# Side-chain swaps in a minibinder against a Virgibacillus chiguensis transglutaminase-like superfamily protein

Target sequence, possibly a single domain of the protein: MKKMYIFILLYINLILFDIRLNRRGFNELFSNYSLRYEYPKQLRQVNFTDSRLKKEIETFFEIMDVAIAWYPRKADCLHKTLLGYRYLRKKFSIPVYMVVGVRKFPFEAHAWLKIENDDFFDSEIDTSYLQIILNSNNIVRLGK

Starting binder, 89 residues: MSRRKLSPELRRALEAIEEEFRRMAESGEERPPSEETLRAFLEVLSQPIDPELAAEVALQMSAMLRGGGPYPPKEFLERFVRKLEELEQ

In silico complex, binder last:
């Protein structure tokens, strides 16, 4: 019952996110999310202190992976990265940051989440070959 | 620089890229990027660009290449990669 409620909520948020992504584009959403969720009120060290919190986060994102897999439109690293950033900072108070990295030949680009110096999720993509070109911690706030 | 102060030409180029990407996703058909789309990528990269825009362009190019279309001309990729390298500085 609780897992079904979480799934339905995440699926609805996937739909809303996908609409925003198609209307606004990645660069605007990346900037908005970086600024809107810049500071969790109190930072939490998930991997170090609370096994129940760790399990709760793992379950939440397992359900998100299922929702993404069932989503009939193409949902990829951008969906998990941006929605993960929002939920980890707002719901869980975890200070992840977003990055985009590239490999030049053959060309690839991916978005993912980091915390401190480590990747937050285990990725199917080997991120060690990617050169980071964007980091949400380094966003310049013009006109504030 | 995170704000989009875009010339009319650059806005049209970004819109053209977004429109082609949207049409490809809606049709489910994977095809090579049009010459118009490749020119639009180069136009975007010819401007002083902020990192958010560069990351978006890189992610869009990566998604198009994963779609199985023909690999872009070598000269285009060299210019594209060179512009991304400037952002690493």
């Amino acid at each position: 019952m609780k897992k079904m409620y979480i799934f339905i909520l995440l699926y609805i948020n996937l739909i809303l996110f996908d609409i925003r992504l198609n209307r606004r584009g990645f660069n605007e959403l990346f900037s908005n999310y970086s600024l809107r969720y810049e500071y969790p009120k109190q930072l939490r060290q998930v991997n170090f202190t609370d096994s129940r919190l760790k399990k709760e986060i793992e379950t939440f994102f397992e359900i998100m992976d299922v929702a993404i897999a069932w989503y009939p439109r193409k949902a990829d690293c951008l969906h998990k990265t941006l929605l993960g950033y929002r939920y980890l900072r707002k719901k869980f108070s975890i200070p992840v940051y977003m990055v985009v990295g590239v490999r030049k030949f053959p060309f690839e680009a991916h978005a993912w989440l980091k915390i401190e110096n480590d990747d937050f999720f285990d990725s199917e993509i080997d991120t060690s070959y990617l050169q980071i070109i964007l980091n949400s911690n380094n966003i310049v706030r013009l006109g504030k | 620089m995170s704000r989009r102060k875009l010339s009319p030409e650059l806005r049209r180029a970004l819109e053209a890229i977004e429109e082609e990407f949207r049409r490809m996703a809606e049709s489910g058909e994977e095809r090579p990027p049009s010459e118009e789309t490749l020119r639009a990528f180069l136009e975007v990269l010819s401007q002083p660009i902020d990192p958010e825009l560069a990351a978006e362009v890189a992610l869009q190019m990566s998604a198009m290449l994963r779609g199985g279309g023909p690999y872009p001309p070598k000269e285009f990729l060299e210019r594209f990669v060179r512009k991304l390298e400037e952002l690493e500085q």

The target site combined helical residues (L21 to R24, F26, N27, F30, S31, L78), strand residues (V100, V102, E108 to A111, Q131, I133, L134) and loops. These loops carried G25, the charged K74, D76 and K104, and the hydrophobic F105, F107 and I139.

All structures and outcomes here were computational predictions, untested by experiment. Each variant was made from, and compared with, the best design so far, called the reference.

## 1. L42I

With L42I in binder helix 2, predicted affinity rose sharply. The starting binder could not be placed reliably, whereas this variant docked with I42 against target K104 and F105. The β-branched isoleucine may have fitted this loop better than leucine, although there were no earlier contacts to compare. The variant became the reference.

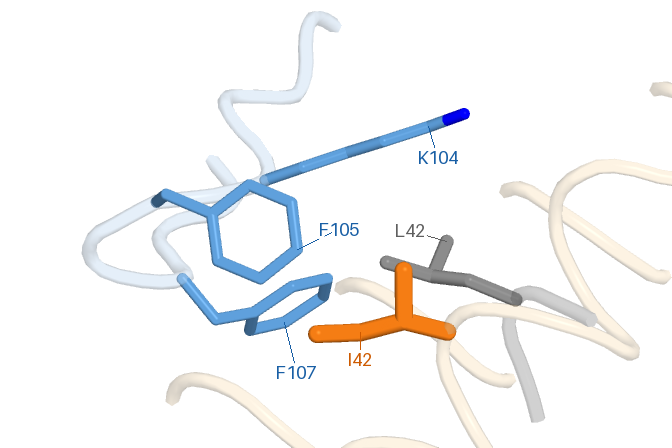
L42I near target K104, F105 and F107, with the old binder laid onto the new pose (old side chain gray, new orange, target residues blue). Only one of the repeated predictions is pictured each time, with dashes for its possible hydrogen bonds; the description keeps to bonds found in a majority of the models.

## 2. E56F and L59A

The helix 3 swaps E56F and L59A were predicted to be strongly deleterious. Binder E56 had rested against target F26 and hydrogen-bonded to N27, while binder L59 had nestled among target F26, L78, V100, A109 and H110. No reliable pose remained, plausibly because phenylalanine could not make that bond and alanine left a cavity.

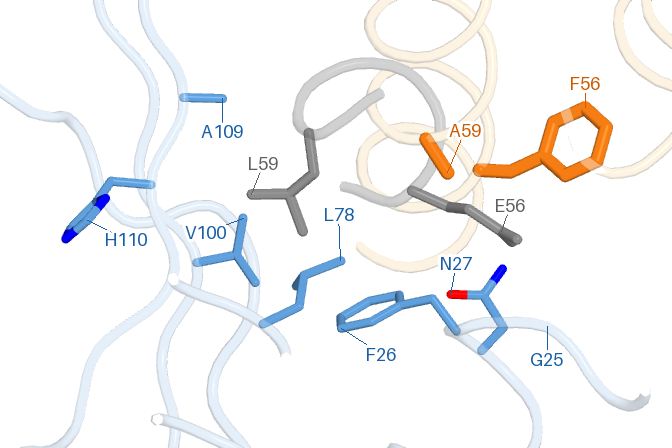
E56F and L59A laid onto the reference pose, near target F26, N27, L78 and V100.

## 3. P51F and L59W

Combining P51F and L59W in helix 3 made the modelled interface deteriorate severely, leaving no dependable placement. Binder P51 had only grazed target I133 and L134. Tryptophan may have been too large for the pocket that held binder L59, but the effects of the swaps could not be separated.

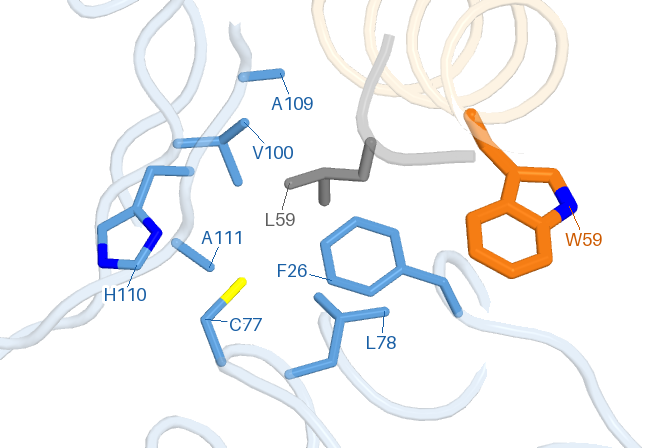
L59W laid onto the reference pose, among target F26, L78, V100 and H110.

## 4. P51L and A58H

After P51L and A58H in helix 3, predicted affinity fell steeply and docking became uncertain. Both original residues had made only glancing contact, P51 with target I133 and L134, and A58 with target V102, F107 and A109. Light contact did not necessarily mean spare room, and losing proline could also have altered the start of the helix.

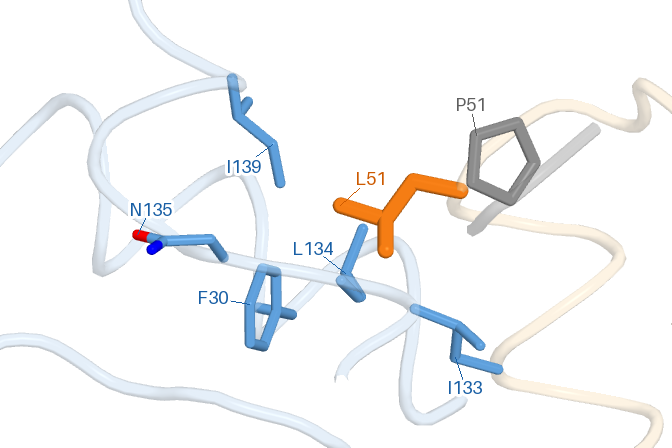
P51L laid onto the reference pose, near target F30, I133 and L134.

## 5. I42Y

The helix 2 swap I42Y was predicted to be deleterious. Isoleucine's packing against target K104 and F105 gave way to marginal contact with K104 and F107. Hydrogen bonds from binder S46 to target K104 and from binder E56 to target N27 also disappeared, suggesting that the bulky ring disturbed the fit beyond its own neighbourhood.

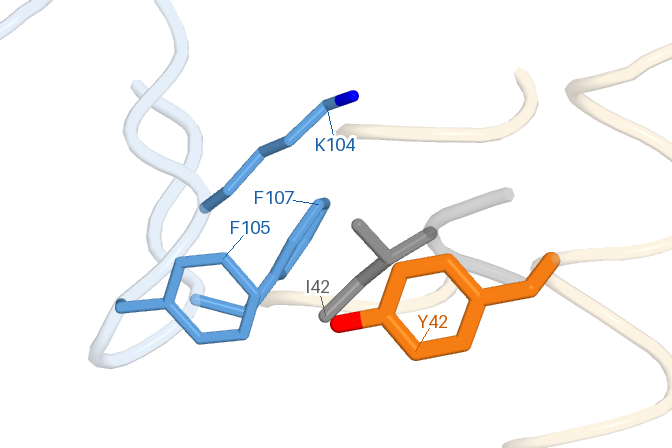
I42Y beside target K104, F105 and F107.

## 6. S46W, E52Q, A58F and L59Y

With S46W in a loop and E52Q, A58F and L59Y in helix 3, predicted affinity fell greatly. Binder S46 had hydrogen-bonded to target K104, and binder E52 to target S31 and, through the backbone, N27. The variant had no trustworthy pose, perhaps because the added aromatic rings crowded the binding face.

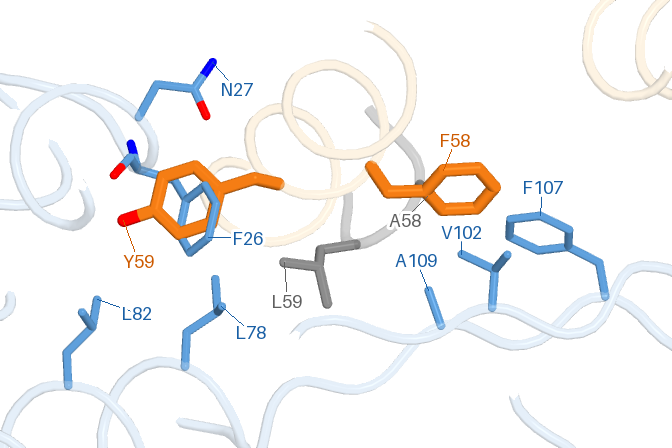
A58F and L59Y laid onto the reference pose, near target F26, L78, V102 and F107.

## 7. L53F

The modelled interface deteriorated with L53F in helix 3. Leucine and phenylalanine alike only brushed target N27, so the contact changes lay elsewhere. Binder P73 gained packing against target G25, but binder I42 lost target K104 and F105, and binder S46 lost its hydrogen bond. The larger side chain may have changed how the binder sat.

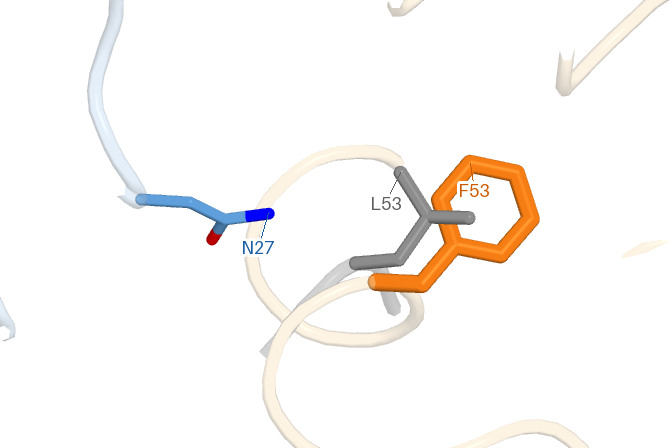
L53F beside target N27.

## 8. E56I

On its own, E56I in helix 3 was predicted to be highly deleterious. Glutamate had lain against target F26 and N27 and hydrogen-bonded to the latter; with isoleucine, no convincing complex formed. This suggested that the position needed glutamate's particular combination of reach, charge and hydrogen-bond acceptors.

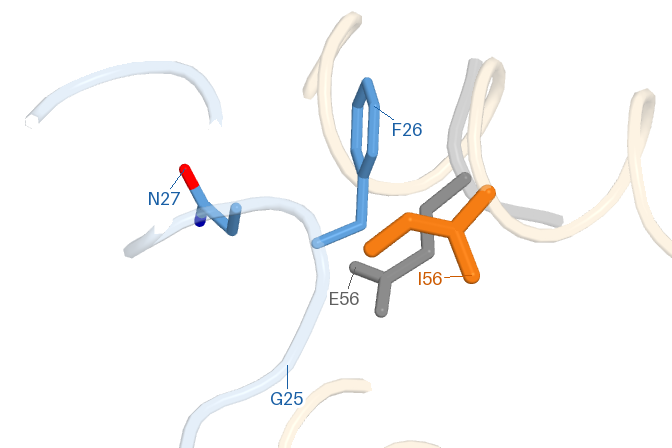
E56I near target G25, F26 and N27.

## 9. E52R, L53E, A58I and A63L

Predicted affinity fell sharply when helix 3 received E52R, L53E, A58I and A63L. Of the original residues, only E52 had made substantial contact, with target N27, S31, L134 and I139, while binder A63 had just reached target D76. The binder no longer had a well-defined position, which could have reflected either the altered charges or the added bulk.

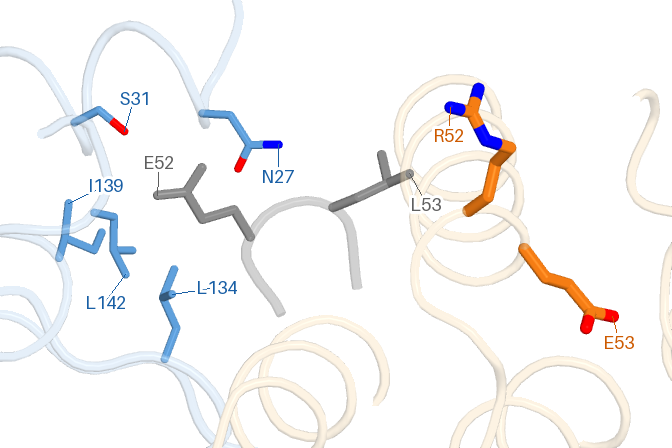
E52R and L53E laid onto the reference pose, near target N27, S31, L134 and I139.

## 10. I42A and S46D

Together, I42A in helix 2 and S46D in the following loop were predicted to be beneficial. Binder I42 had leaned on target K104 and F105, and binder S46 had hydrogen-bonded to that lysine. The pose shifted and neither replacement touched the target consistently, so the contacts did not explain the gain. Both swaps entered the reference.

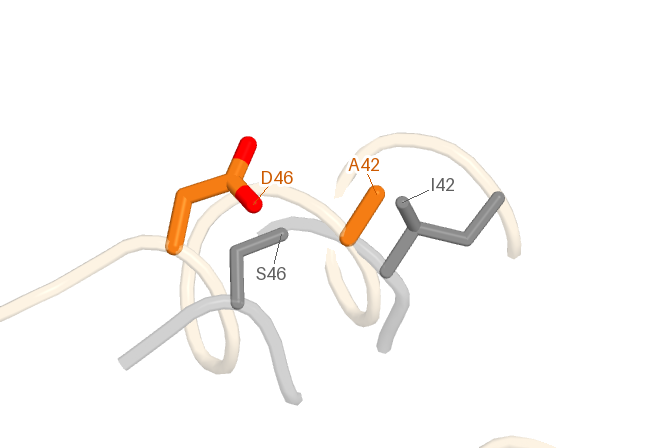
I42A and S46D, with the old binder laid onto the new pose and no target residue close enough to draw.

## 11. R22V, A54Q, F80Y and E85D

The modelled interface deteriorated greatly with R22V in helix 1, A54Q in helix 3, and F80Y and E85D in helix 4. Binder position 80 lost its packing against target F107, position 85 its packing against target K104, and position 22 its faint contact with target N22. Closer contact of binder Q54 with target I133, and of binder E52 with target N27 and L134, apparently did not compensate.

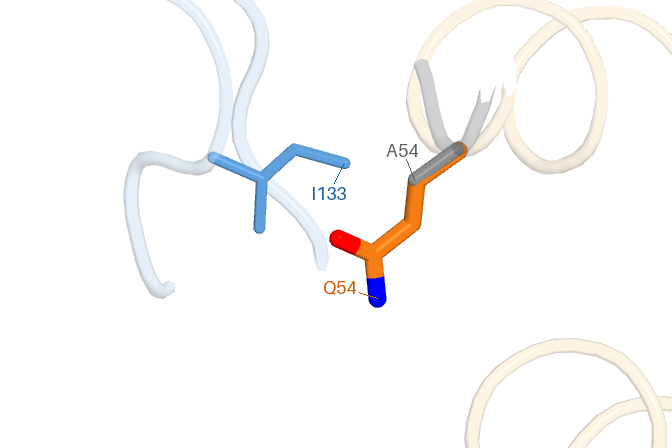
A54Q beside target I133.

## 12. E56Q and L65A

Pairing E56Q with L65A in helix 3 caused a large fall in predicted affinity. Binder position 56 moved its contact from target N27 to F26, and shortening binder L65 removed its packing against target F107. The lost charge, the lost hydrophobic surface or both could have been responsible.

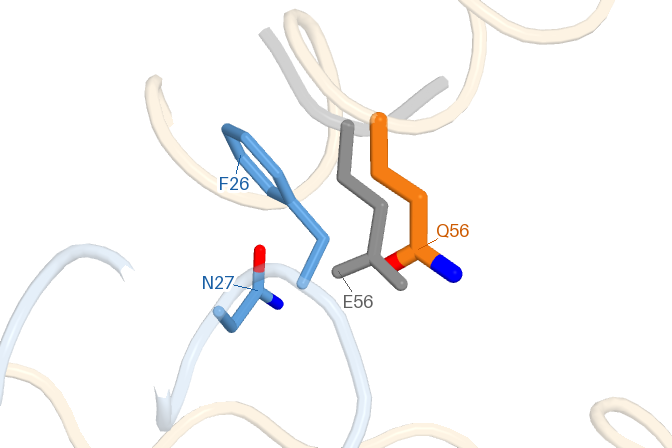
E56Q beside target F26 and N27.

## 13. E35P, A42I, E52L and P70F

With E35P and A42I in helix 2, E52L in helix 3 and P70F in a loop, the modelled interface improved. In a shifted pose, the restored I42 met target K104, F105 and F107. Binder L52 exchanged glutamate's hydrogen bond to target S31 for packing against N27, F30, L134 and I139. Binder F70 reached target D76 and L78, where proline had made no lasting contact, while position 35 stayed off the interface.

Hydrogen bonds also formed from binder D46 to target Q131, and from binder Y71 and R79 to the backbones of target F26 and N22, respectively. Binder E56 lost packing against target N27, as did binder L65 against target F107. Better coverage of hydrophobic patches probably contributed, though no swap was isolated. All four were carried into the reference.

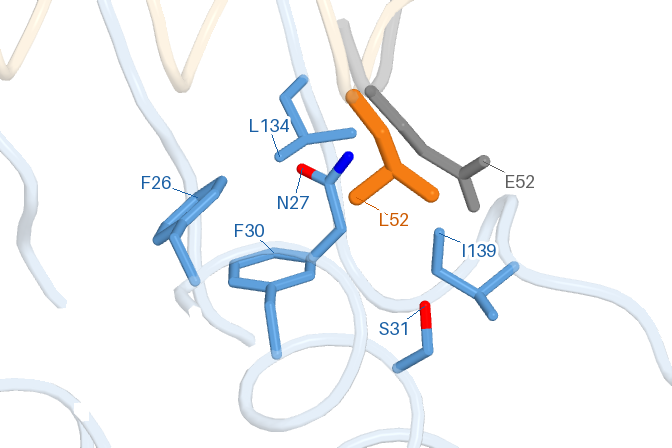
E52L among target N27, F30, S31, L134 and I139.

## 14. L53A

The helix 3 swap L53A was predicted to be strongly deleterious. Only a slight contact with target N27 vanished locally, but binder L45, D46 and L52 lost contacts with target K104, Q131 and I139, respectively, while binder L65 regained target F107. Since L53F had also done worse, leucine's size may have helped hold the binding face in shape.

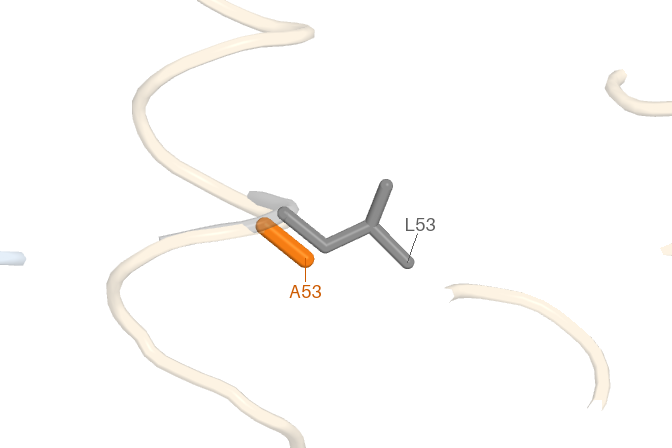
L53A, with no target residue close enough to draw.

## 15. A58S, L59I, R66Y and R79E

Predicted affinity fell steeply with A58S, L59I and R66Y in helix 3 and R79E in helix 4. Binder S58 kept alanine's light contacts, while I59 gained target L78 but lost F26 and H110. Binder Y66 traded a salt bridge with target D76 for packing against E108 and a hydrogen bond to the F107 backbone. Binder E79 lost arginine's bonds to the backbone of target N22 and R23, consistent with a carboxylate being unable to donate to carbonyls.

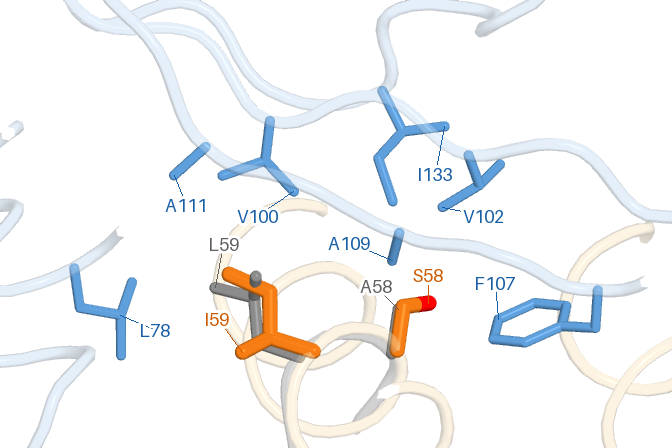
A58S and L59I near target L78, V100, V102 and A109.

## 16. K74L

K74L in binder helix 4 was predicted to be roughly neutral. Neither lysine nor leucine made persistent contact with the target, which probably explained the tolerance. The hydrogen bond from binder D46 to target Q131 disappeared at little apparent cost. The swap was not carried forward.

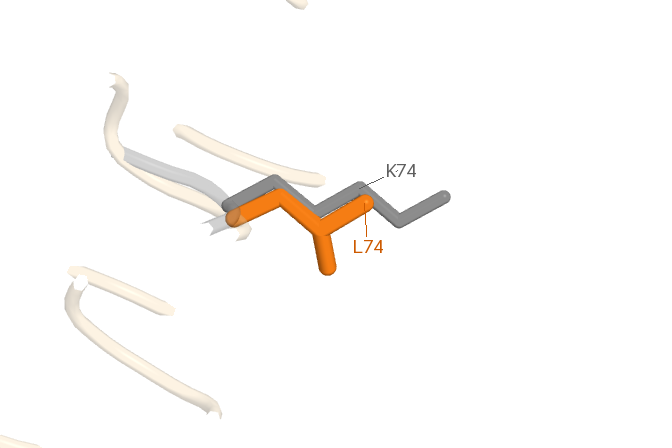
Binder K74L, with no target residue close enough to draw.

## 17. L45F, D46L, A55P and L59Y

L45F in helix 2, D46L in the adjoining loop, and A55P and L59Y in helix 3 made the modelled interface deteriorate severely. Binder L45 had touched target V102 and K104, binder D46 had formed a salt bridge with that lysine, and binder A55 had fitted against target F26, V100 and L134. No reliable pose survived. Proline may have distorted the helix, or tyrosine overfilled the leucine pocket.

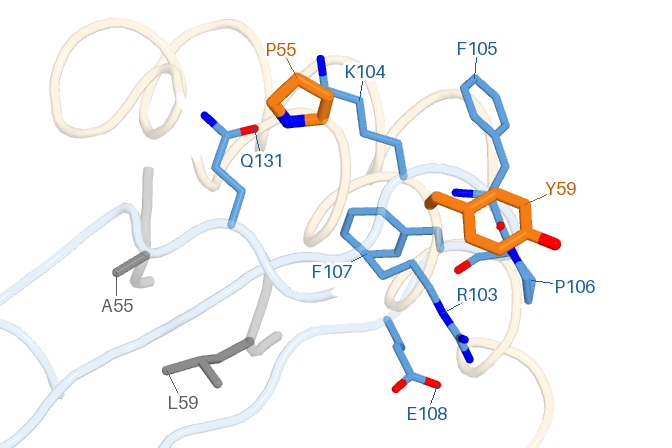
A55P and L59Y laid onto the reference pose, with target K104, F105, F107 and Q131.

## 18. R66Q and R79E

With R66Q in helix 3 and R79E in helix 4, predicted affinity fell greatly. Binder Q66 lost the salt bridge to target D76 and merely skimmed H110, and binder E79 again lost the bonds to the target backbone. Binder L45 and D46 also lost contacts, although L65 gained target F107. At least one of the arginines therefore seemed important.

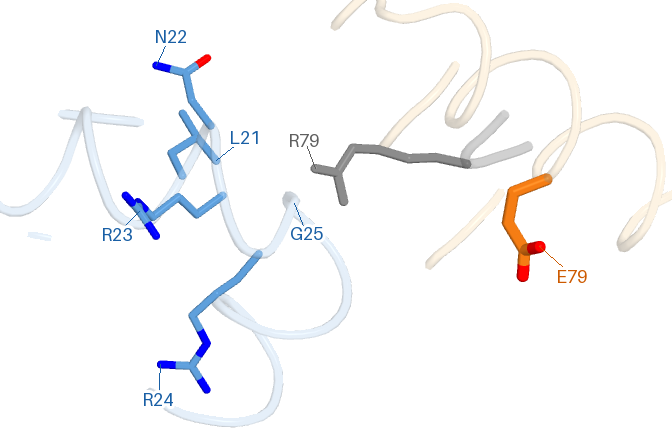
R79E near target N22, R23 and R24.

## The final design and what the target favored

Variant 13 was the best overall. It differed from the start by E35P, L42I, S46D, E52L and P70F, and had a confidently modelled interface and far higher predicted affinity.

Final binder: MSRRKLSPELRRALEAIEEEFRRMAESGEERPPSPETLRAFIEVLDQPIDPLLAAEVALQMSAMLRGGGFYPPKEFLERFVRKLEELEQ

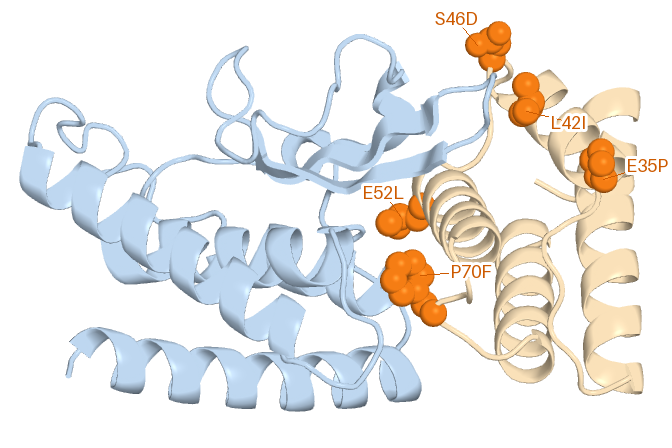
The final complex, with the target pale blue, the binder pale orange and side chains differing from the start as orange spheres.

The predictions favored closely fitted aliphatic side chains along binder helix 3: L52 against target F30, L134 and I139, and a small A55 and medium-sized L59 against target F26 and V100. Binder L38, F41, I42, L45 and M61 covered the target stretch from V102 to F107. Isoleucine outperformed leucine and tyrosine at position 42, although alanine was accommodated alongside D46 in a shifted pose. Aromatic residues found room in the binder loop, with F70 on target D76 and L78, and Y71 on target L21 and G25.

Around this packing, the predictions favored matched polar partners: binder E56 with target N27, binder D46 with target K104, binder R66 with target D76, and binder R79 with the backbone of target N22 and R23. Binder S62 also hydrogen-bonded to the backbone of target A109.

Single swaps argued against a hydrophobic residue at binder position 56 and against enlarging or shrinking L53, despite its minimal contact. Combined swaps argued, less directly, against replacing binder L59, enlarging A58, or removing R66 and R79 together.